Mutating a nanobody against an FHA domain-containing protein

The target was an FHA domain-containing protein from unclassified Acidobacteriota.

Target sequence: MTITITVTKGGPSSPLVYQLTQARTSIGRAGGGADIEIDDPQVSALHCAVGVTQDMVRLCDLDSANGTYLNGERVEAAELEHLTEFCLGSTWLVVTIVPKHFNVSENSI

Starting nanobody (both chains numbered sequentially): QVQLVESGGGSVQAGGSLRLSCAASGVISSISAMGWFRQAPGKQREFVAAIKLSLDETYYADSVKGRFTITRDNAKNTMYLQMDSLKPEDTAVYYCNAEARLGSRGRADYWGQGTQVTVSS

Here is the predicted structure of the unmutated complex.
């Protein structure tokens, strides 16, 4: 699987795209030690993490001050699917999950 | 309001060890995480280690993994950083940090005064 996190925030900043290369990737406020850095004061230093196994992508809140939101609801953990959106503070993130190979027959299933 | 007081800094030869302490006081029930950051002259402050209190999980910068250990004594509201196998690159002012909840939508960071660690070769 090729997994990316796209960080989207309104205003002048361009979206940032991060390819996940490790089993666990932390997400948090810039300068706070997370692997993916968010420029948002409402985001905890270590806010949430994305875990990758062979078959699954899982989002876990790391006991953040303001919570991790999926579909407008606070979650402690959730499985992520391709194009799932989640929100930290005022920042929106999108996960993309792409198989390593392309096959037209897989698209017809 | 949270107050943080660091101690334990000093000078040591490369390969040596030091233990930093950070005592927390005030509204400590609001604290969700504690950690250590460091700043060398002319550089930006960088993350060293953290502990998420309710998860009891620890996090380390790659540059210190295997050499530094963060621990906590809940009875004393004190966090420690055991620093082993110290290198000259570890020379910096070390800051204790706490992240706290402020109601339903607020968060605050609290910082100690800093303690100097100097590692000579």
């Amino acid at each position: 699987m090729t997994i990316t996190i796209t960080v989207t925030k309104g205003g002048p900043s361009s979206p940032l795209v991060y390819q996940l290369t490790q089993a666990r990737t932390s997400i948090g406020r810039a300068g706070g030690g997370a692997d993916i850095e968010i420029d948002d004061p409402q985001v905890s230093a270590l806010h949430c993490a994305v875990g990758v196994t062979q078959d699954m992508v899982r989002l876990c809140d790391l006991d953040s001050a303001n919570g991790t939101y999926l579909n407008g609801e606070r979650v402690e953990a959730a499985e992520l699917e391709h194009l799932t959106e989640f929100c930290l503070g005022s920042t929106w993130l999108v996960v993309t999950i792409v198989p390593k190979h392309f096959n037209v027959s897989e698209n017809s299933i | 309001q949270v107050q943080l007081v660091e101690s334990g800094g000093g000078s040591v030869q490369a390969g040596g060890s030091l233990r930093l302490s950070c005592a927390a006081s005030g509204v400590i029930s609001s604290i969700s995480a504690m950690g250590w950051f460091r700043q060398a002259p002319g550089k930006q402050r960088e993350f060293v280690a953290a502990i998420k209190l309710s998860l009891d999980e620890t996090y380390y910068a790659d540059s210190v993994k295997g050499r530094f250990t963060i621990t906590r004594d809940n009875a004393k509201n004190t966090m420690y950083l055991q620093m082993d196998s110290l290198k000259p690159e570890d020379t910096a002012v070390y800051y204790c940090n706490a992240e706290a909840r402020l109601g339903s939508r607020g968060r605050a960071d609290y910082w100690g005064q800093g303690t100097q660690v100097t590692v000579s070769s």

All structures and binding effects described here were predicted by a model, and none was measured in a laboratory.

Round 1. Arg101Ser/Arg107Asn, both in CDR3, scored far below the starting design, which served as the reference. The binder's Arg101 had formed a salt bridge with target Asp63, hydrogen-bonded to its backbone and rested against Ala65. Its Arg107 had lain along target Arg29 and Gln42 and bonded to the Pro41 backbone. Short, neutral side chains probably could not reach the same partners, but the variant had no reliable placement on the target to confirm this.

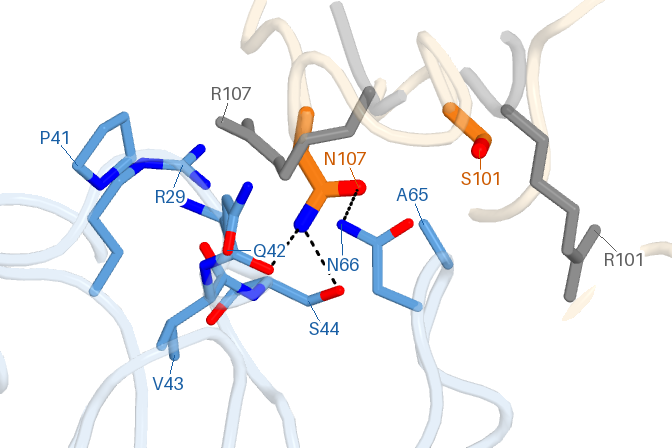
Arg101Ser/Arg107Asn, with old side chains in gray, new ones in orange, and target residues including Arg29, Gln42 and Ala65 in blue. Each close-up shows one of several predicted models, with close polar atoms joined by dashes; the discussion ignores those that don't recur across predictions.

Round 2. With Leu55Met/Arg101Gly, predicted affinity fell steeply. Leu55 in CDR2 had sat against target Leu62 and Asp63, and the model could not say with confidence where the variant docked. Methionine kept the hydrophobic character while glycine removed a charged partner of target Asp63, so Arg101Gly was the likelier cause, though it was not isolated.

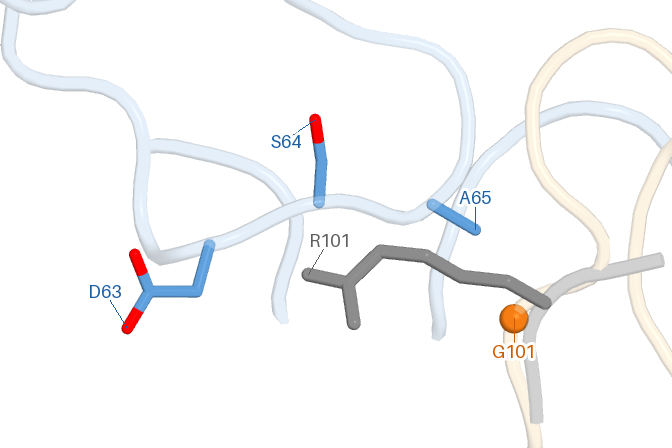
Arg101Gly beside target Asp63, Ser64 and Ala65.

Round 3. Lys52Asp/Ser104Gln had a strongly negative predicted effect. Lys52 in CDR2 had hydrogen-bonded to the backbone of target Leu46 and Leu62, whereas Ser104 in CDR3 had only grazed target Asn66. No dependable complex emerged. Aspartate cannot donate those bonds and may have been repelled by target Asp63.

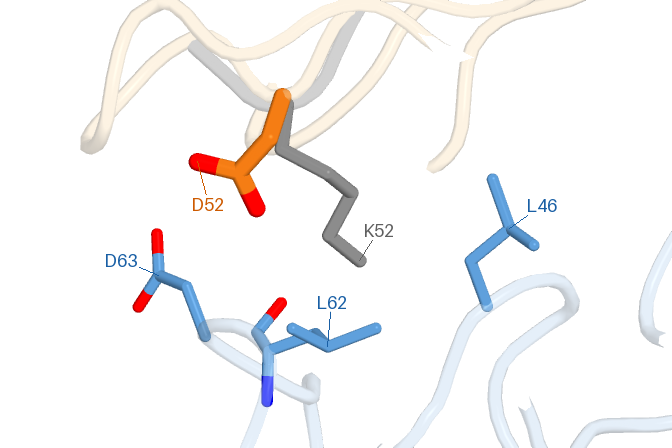
Lys52Asp overlaid on the reference pose, with target Leu46, Leu62 and Asp63.

Round 4. The Tyr59Pro/Arg101Ser variant was predicted to bind much more weakly. It lost both the CDR2 ring that had covered target Leu46 and the salt bridge to target Asp63, and its docking was uncertain. Proline may also have distorted the binder's backbone, so either mutation could have been responsible.

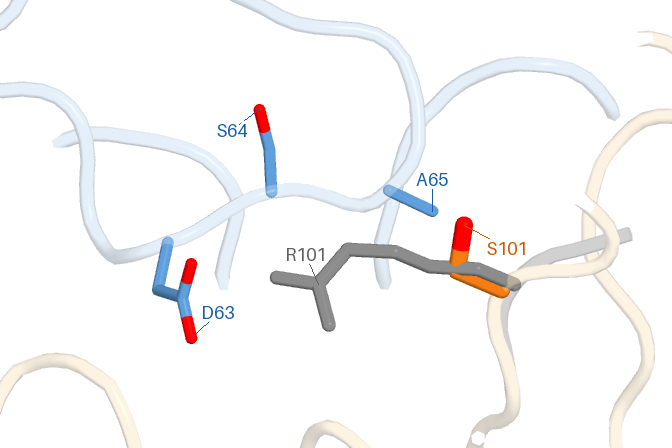
Arg101Ser superimposed on the reference pose, near target Asp63, Ser64 and Ala65.

Round 5. Arg107Pro alone scored far below the reference. Arginine had been close to the like charge of target Arg29, but any relief from removing it was outweighed in this background. Losing its bond to the target's Pro41 backbone or stiffening CDR3 could have mattered, although there was no trustworthy pose to check.

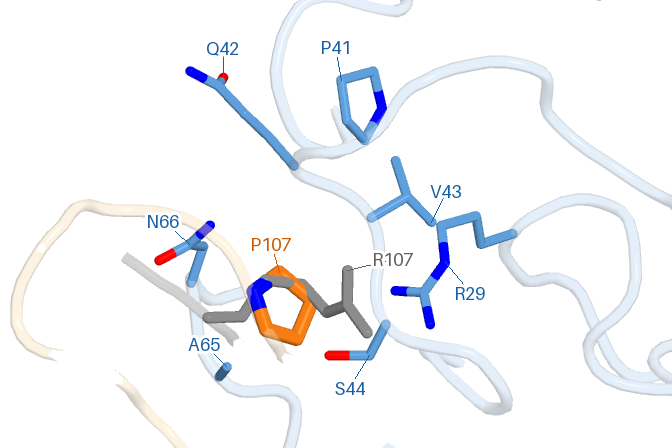
Arg107Pro with target Arg29, Pro41, Gln42 and their neighbours.

Round 6. Ser32Arg/Lys52Asp/Arg107Gly/Asp109Leu lowered predicted affinity sharply. Ser32 in CDR1 had hardly touched target Asp63, but the other mutations removed hydrogen bonds to the target backbone and the salt bridge between binder Asp109 and target Arg29. The model could not settle on a complex, and the loss could not be assigned to one mutation.

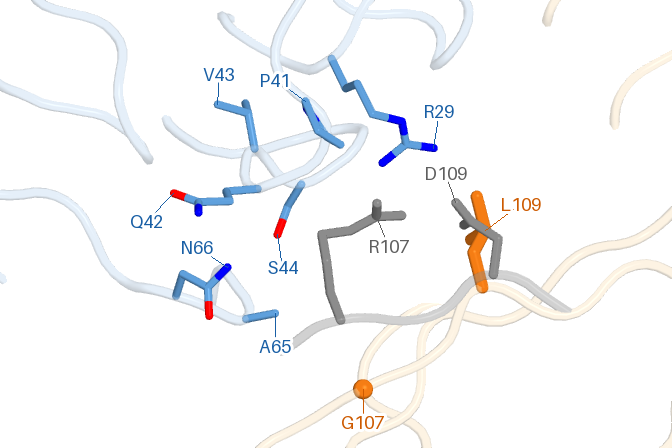
Arg107Gly/Asp109Leu laid over the reference pose, with target residues including Arg29, Pro41 and Gln42.

Round 7. For Lys52Asn/Tyr59Phe/Arg101Lys/Arg107Thr, the predicted effect was strongly negative. The mutations at binder positions 59 and 101 were conservative, while those at 52 and 107 shortened side chains that had reached the target backbone. That made the latter pair more suspect, but no credible docking was available to inspect.

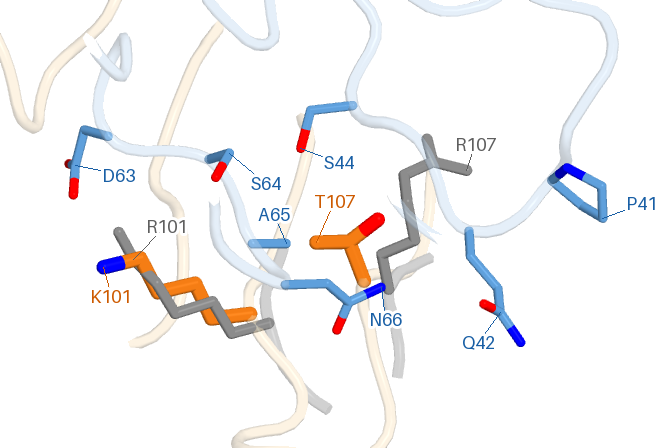
Arg101Lys/Arg107Thr placed on the reference pose, near target Gln42, Asp63 and Ala65.

Round 8. Ser54Lys in CDR2 scored far above the starting design and became the reference. Serine had hydrogen-bonded to target Asp63, and lysine packed against that residue instead. A longer, positive side chain plausibly suited this acidic spot, although no salt bridge was modelled for it. The gain came despite binder Arg101 now lying near the like charge of target Arg74.

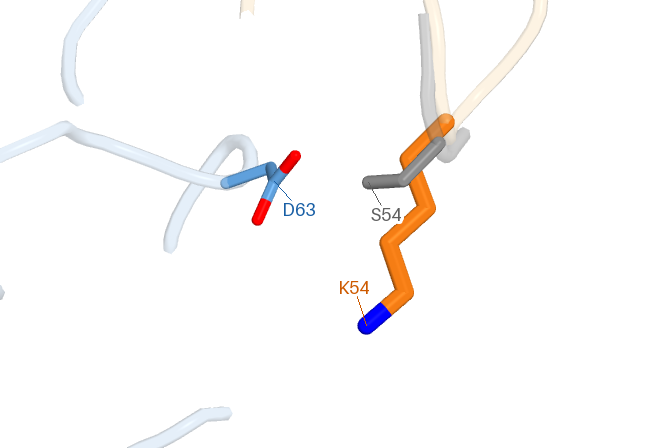
Ser54Lys next to target Asp63.

Round 9. Predicted affinity fell a long way with Ser32Lys/Lys54Tyr, and the variant could not be placed reliably. Tyrosine put a bulky, neutral ring where lysine had met target Asp63, which may explain the drop. A lysine at binder position 32, previously a faint contact with the same aspartate, did not compensate and may have done harm itself.

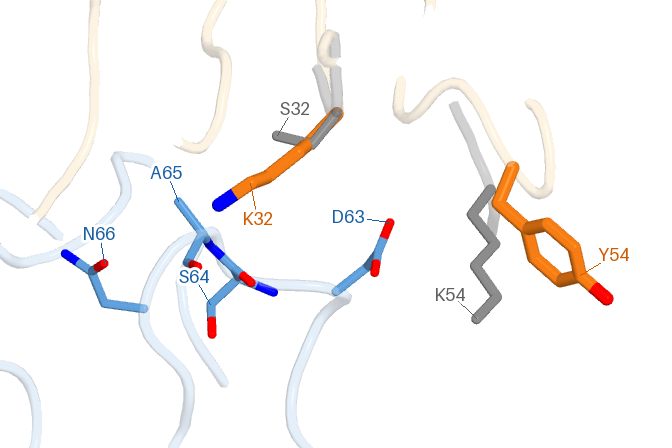
Ser32Lys/Lys54Tyr overlaid on the reference pose, with target Asp63 through Asn66.

Round 10. Gly106Tyr in CDR3 scored below the reference. Its backbone hydrogen bond to target Asn66 survived, and binder Lys54 and Arg107 gained backbone bonds to target Asp63 and Gln42, respectively. However, binder Arg101 lost its bonds to the backbone of target Asp63 and Ser64, suggesting that the loop shifted to accommodate the ring.

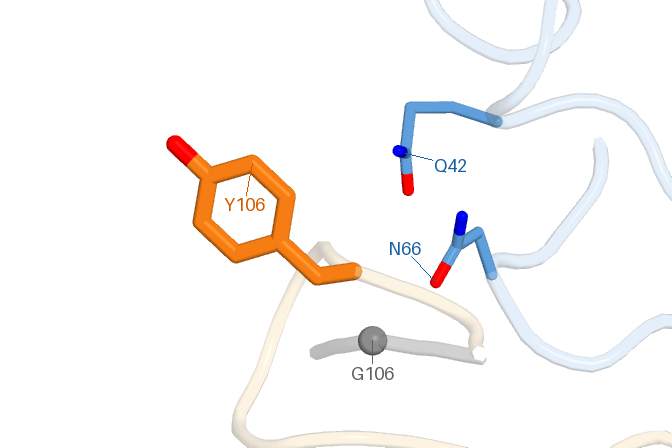
Gly106Tyr with target Gln42 and Asn66.

Round 11. Lys52Arg was predicted to bind far more weakly. Arginine kept the bonds to the backbone of target Leu46 and Leu62 and added one to Asp63. It no longer packed against Leu62, though, and binder Glu99 lost its bond to the target's Ala45 backbone. The broader side chain probably fitted poorly despite keeping the charge.

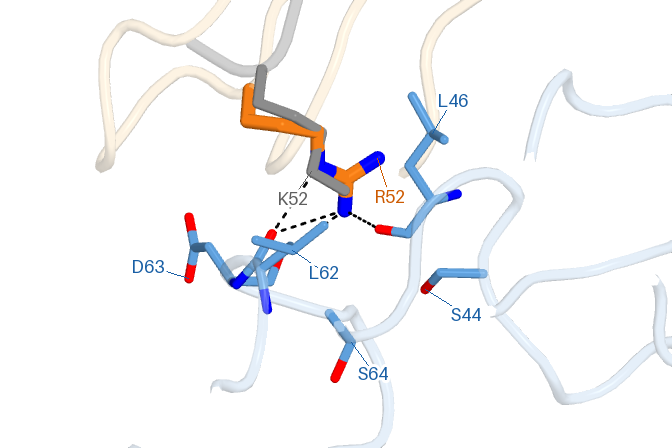
Lys52Arg among target residues including Leu46, Leu62 and Asp63.

Round 12. Lys52Thr scored far below the reference. Threonine still touched target Leu62 but gave up the packing against Leu46 and the backbone bonds. Binder Tyr59 picked up contacts with target Arg24 and Leu62, while binder Gly106 lost its bond to target Asn66. Together with round 11, this suggested that position 52 needed to pack against both leucines.

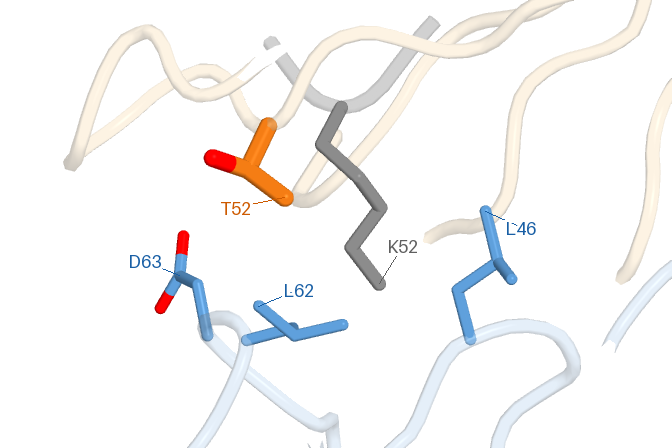
Lys52Thr beside target Leu46, Leu62 and Asp63.

Round 13. With Ser32Ala/Arg101Lys, predicted affinity rose, and both mutations joined Lys54 in the reference. Alanine, like serine, only brushed target Asp63. Binder Lys101 kept the salt bridge to that aspartate and the contact with target Ala65, and packed against Asp63 in place of arginine's backbone bonds. It was also clear of target Arg74 in this model.

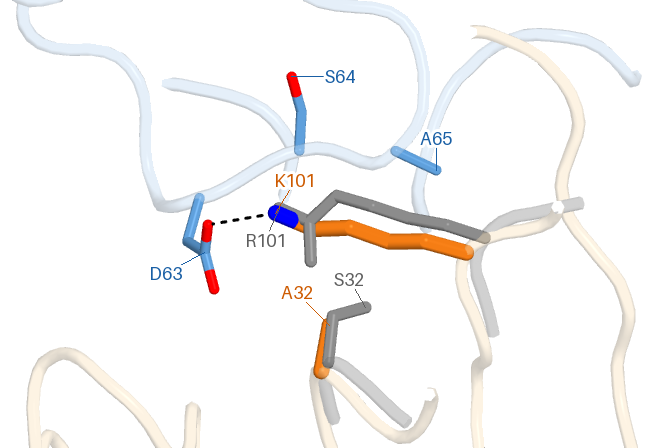
Ser32Ala/Arg101Lys with target Asp63, Ser64 and Ala65.

Round 14. Arg107Pro, made on the updated reference, had a large negative predicted effect. Arginine had been bonded to the backbone of target Pro41 and lay against Gln42 and Ala65. As in round 5, proline on its own left no convincing complex.

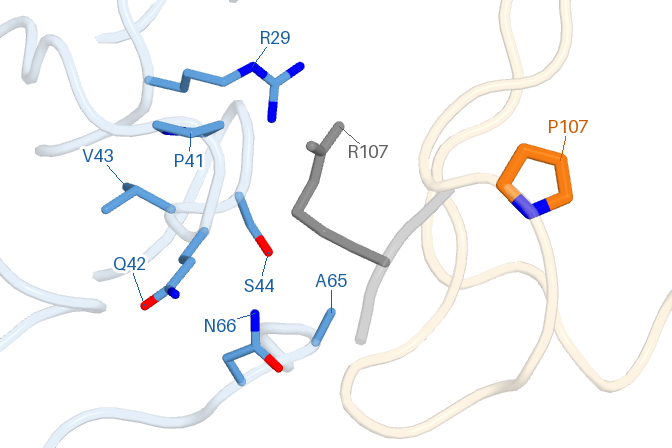
Arg107Pro superimposed on the reference pose, near target Pro41, Gln42 and Ala65.

Round 15. The reversion Lys101Arg scored below the reference. Arginine regained its bonds to the backbone of target Asp63 and Ser64, and binder Arg105 gained a backbone bond to target Asn66, but binder Glu99 lost its bond to target Ala45. Because the binder kept Ala32, this comparison isolated a preference for lysine at 101, perhaps for its slimmer shape.

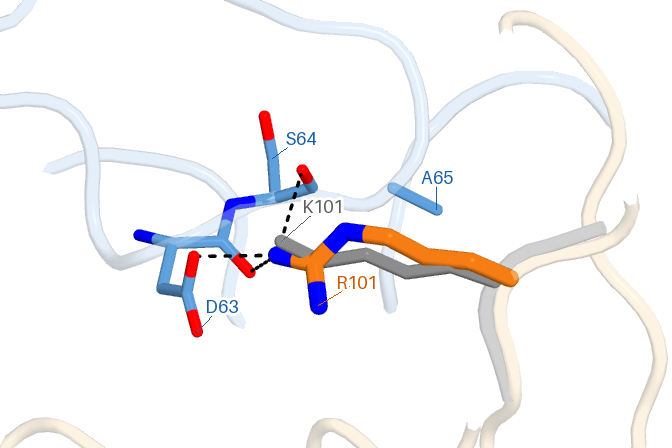
Lys101Arg next to target Asp63, Ser64 and Ala65.

Round 16. Arg105Gly left predicted affinity essentially unchanged and was not kept. This CDR3 arginine had only skimmed target Ala65, Asn66 and Tyr69, and glycine retained a marginal contact with Asn66. Binder Glu99 gained a salt bridge to target Arg29 without net benefit. The side chain at 105 appeared dispensable.

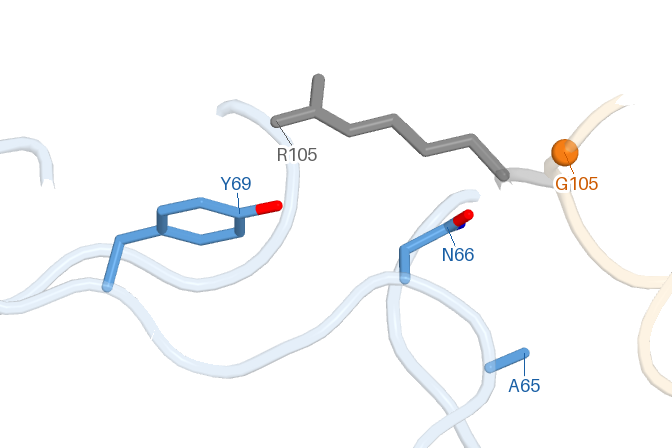
Arg105Gly with target Ala65, Asn66 and Tyr69.

Round 17. The Lys52Ile/Tyr59Phe/Gly103Ser/Arg107Pro variant was predicted to bind more tightly and became the reference. Binder Ile52 gave up lysine's hydrogen bonds but packed against both target Leu46 and Leu62. Where tyrosine had touched only Leu46, binder Phe59 also covered target Arg24, Ser26 and Leu62. In CDR3, Pro107 settled against target Gln42, Ser44 and Ala65, ending arginine's close approach to Arg29, while position 103 made no lasting contact before or after. Elsewhere, binder Thr58 gained a backbone bond to target Arg24, and binder Glu99 traded its hydrogen bond to target Ser44 for a salt bridge with Arg29 and packing against Ala45. Binder Phe47 and Gly106 lost their contacts with target Gly32 and Asn66, respectively. Since proline alone had been very damaging, the more hydrophobic CDR2 may have reseated the binder enough to accommodate it, but no single mutation could be credited.

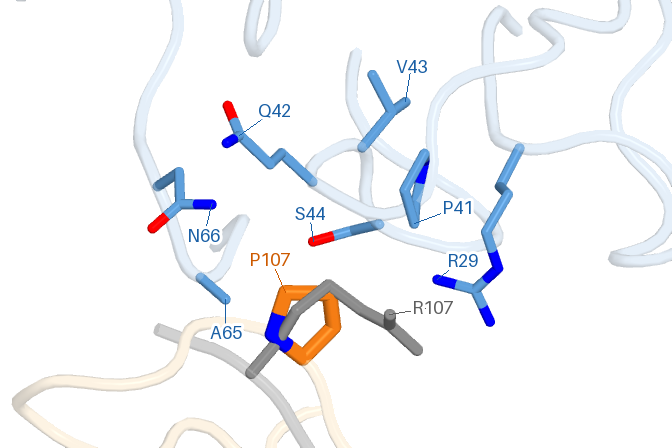
Arg107Pro among target residues including Gln42, Ser44 and Ala65.

The best design came from round 17. It carried Ser32Ala/Lys52Ile/Ser54Lys/Tyr59Phe/Arg101Lys/Gly103Ser/Arg107Pro and scored far above the start, with a confidently modelled interface.

Final sequence: QVQLVESGGGSVQAGGSLRLSCAASGVISSIAAMGWFRQAPGKQREFVAAIILKLDETFYADSVKGRFTITRDNAKNTMYLQMDSLKPEDTAVYYCNAEAKLSSRGPADYWGQGTQVTVSS

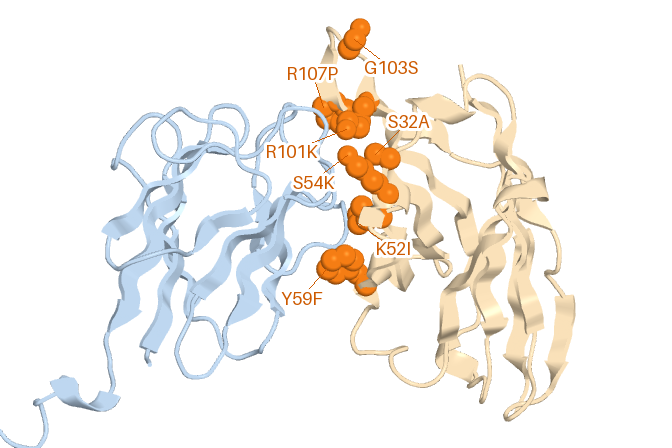
The final complex, with the target in pale blue, the binder in pale orange and side chains that differ from the start as orange spheres.

For this target, the predictions favored lysines at binder positions 54 and 101 around target Asp63, each supported by a single-mutation comparison. They also favored covering target Leu46 and Leu62, which the final binder did with hydrophobic Ile52, Leu55 and Phe59. Acidic binder residues met the target's arginines, with Glu57 at Arg24 and Glu99 and Asp109 at Arg29, while framework Phe37 and Phe47 lay against target Gly32 and Gly33. Those acidic and framework positions were never tested individually.

The predictions disfavored arginine or threonine at binder position 52, tyrosine at 106, and every combination that put aspartate at 52 or removed the positive charge at 101. At 107 they favored keeping arginine unless proline came with the accompanying mutations of round 17. Extra hydrogen bonds were a poor guide to predicted affinity, and the fit of each side chain with its neighbours appeared to matter more.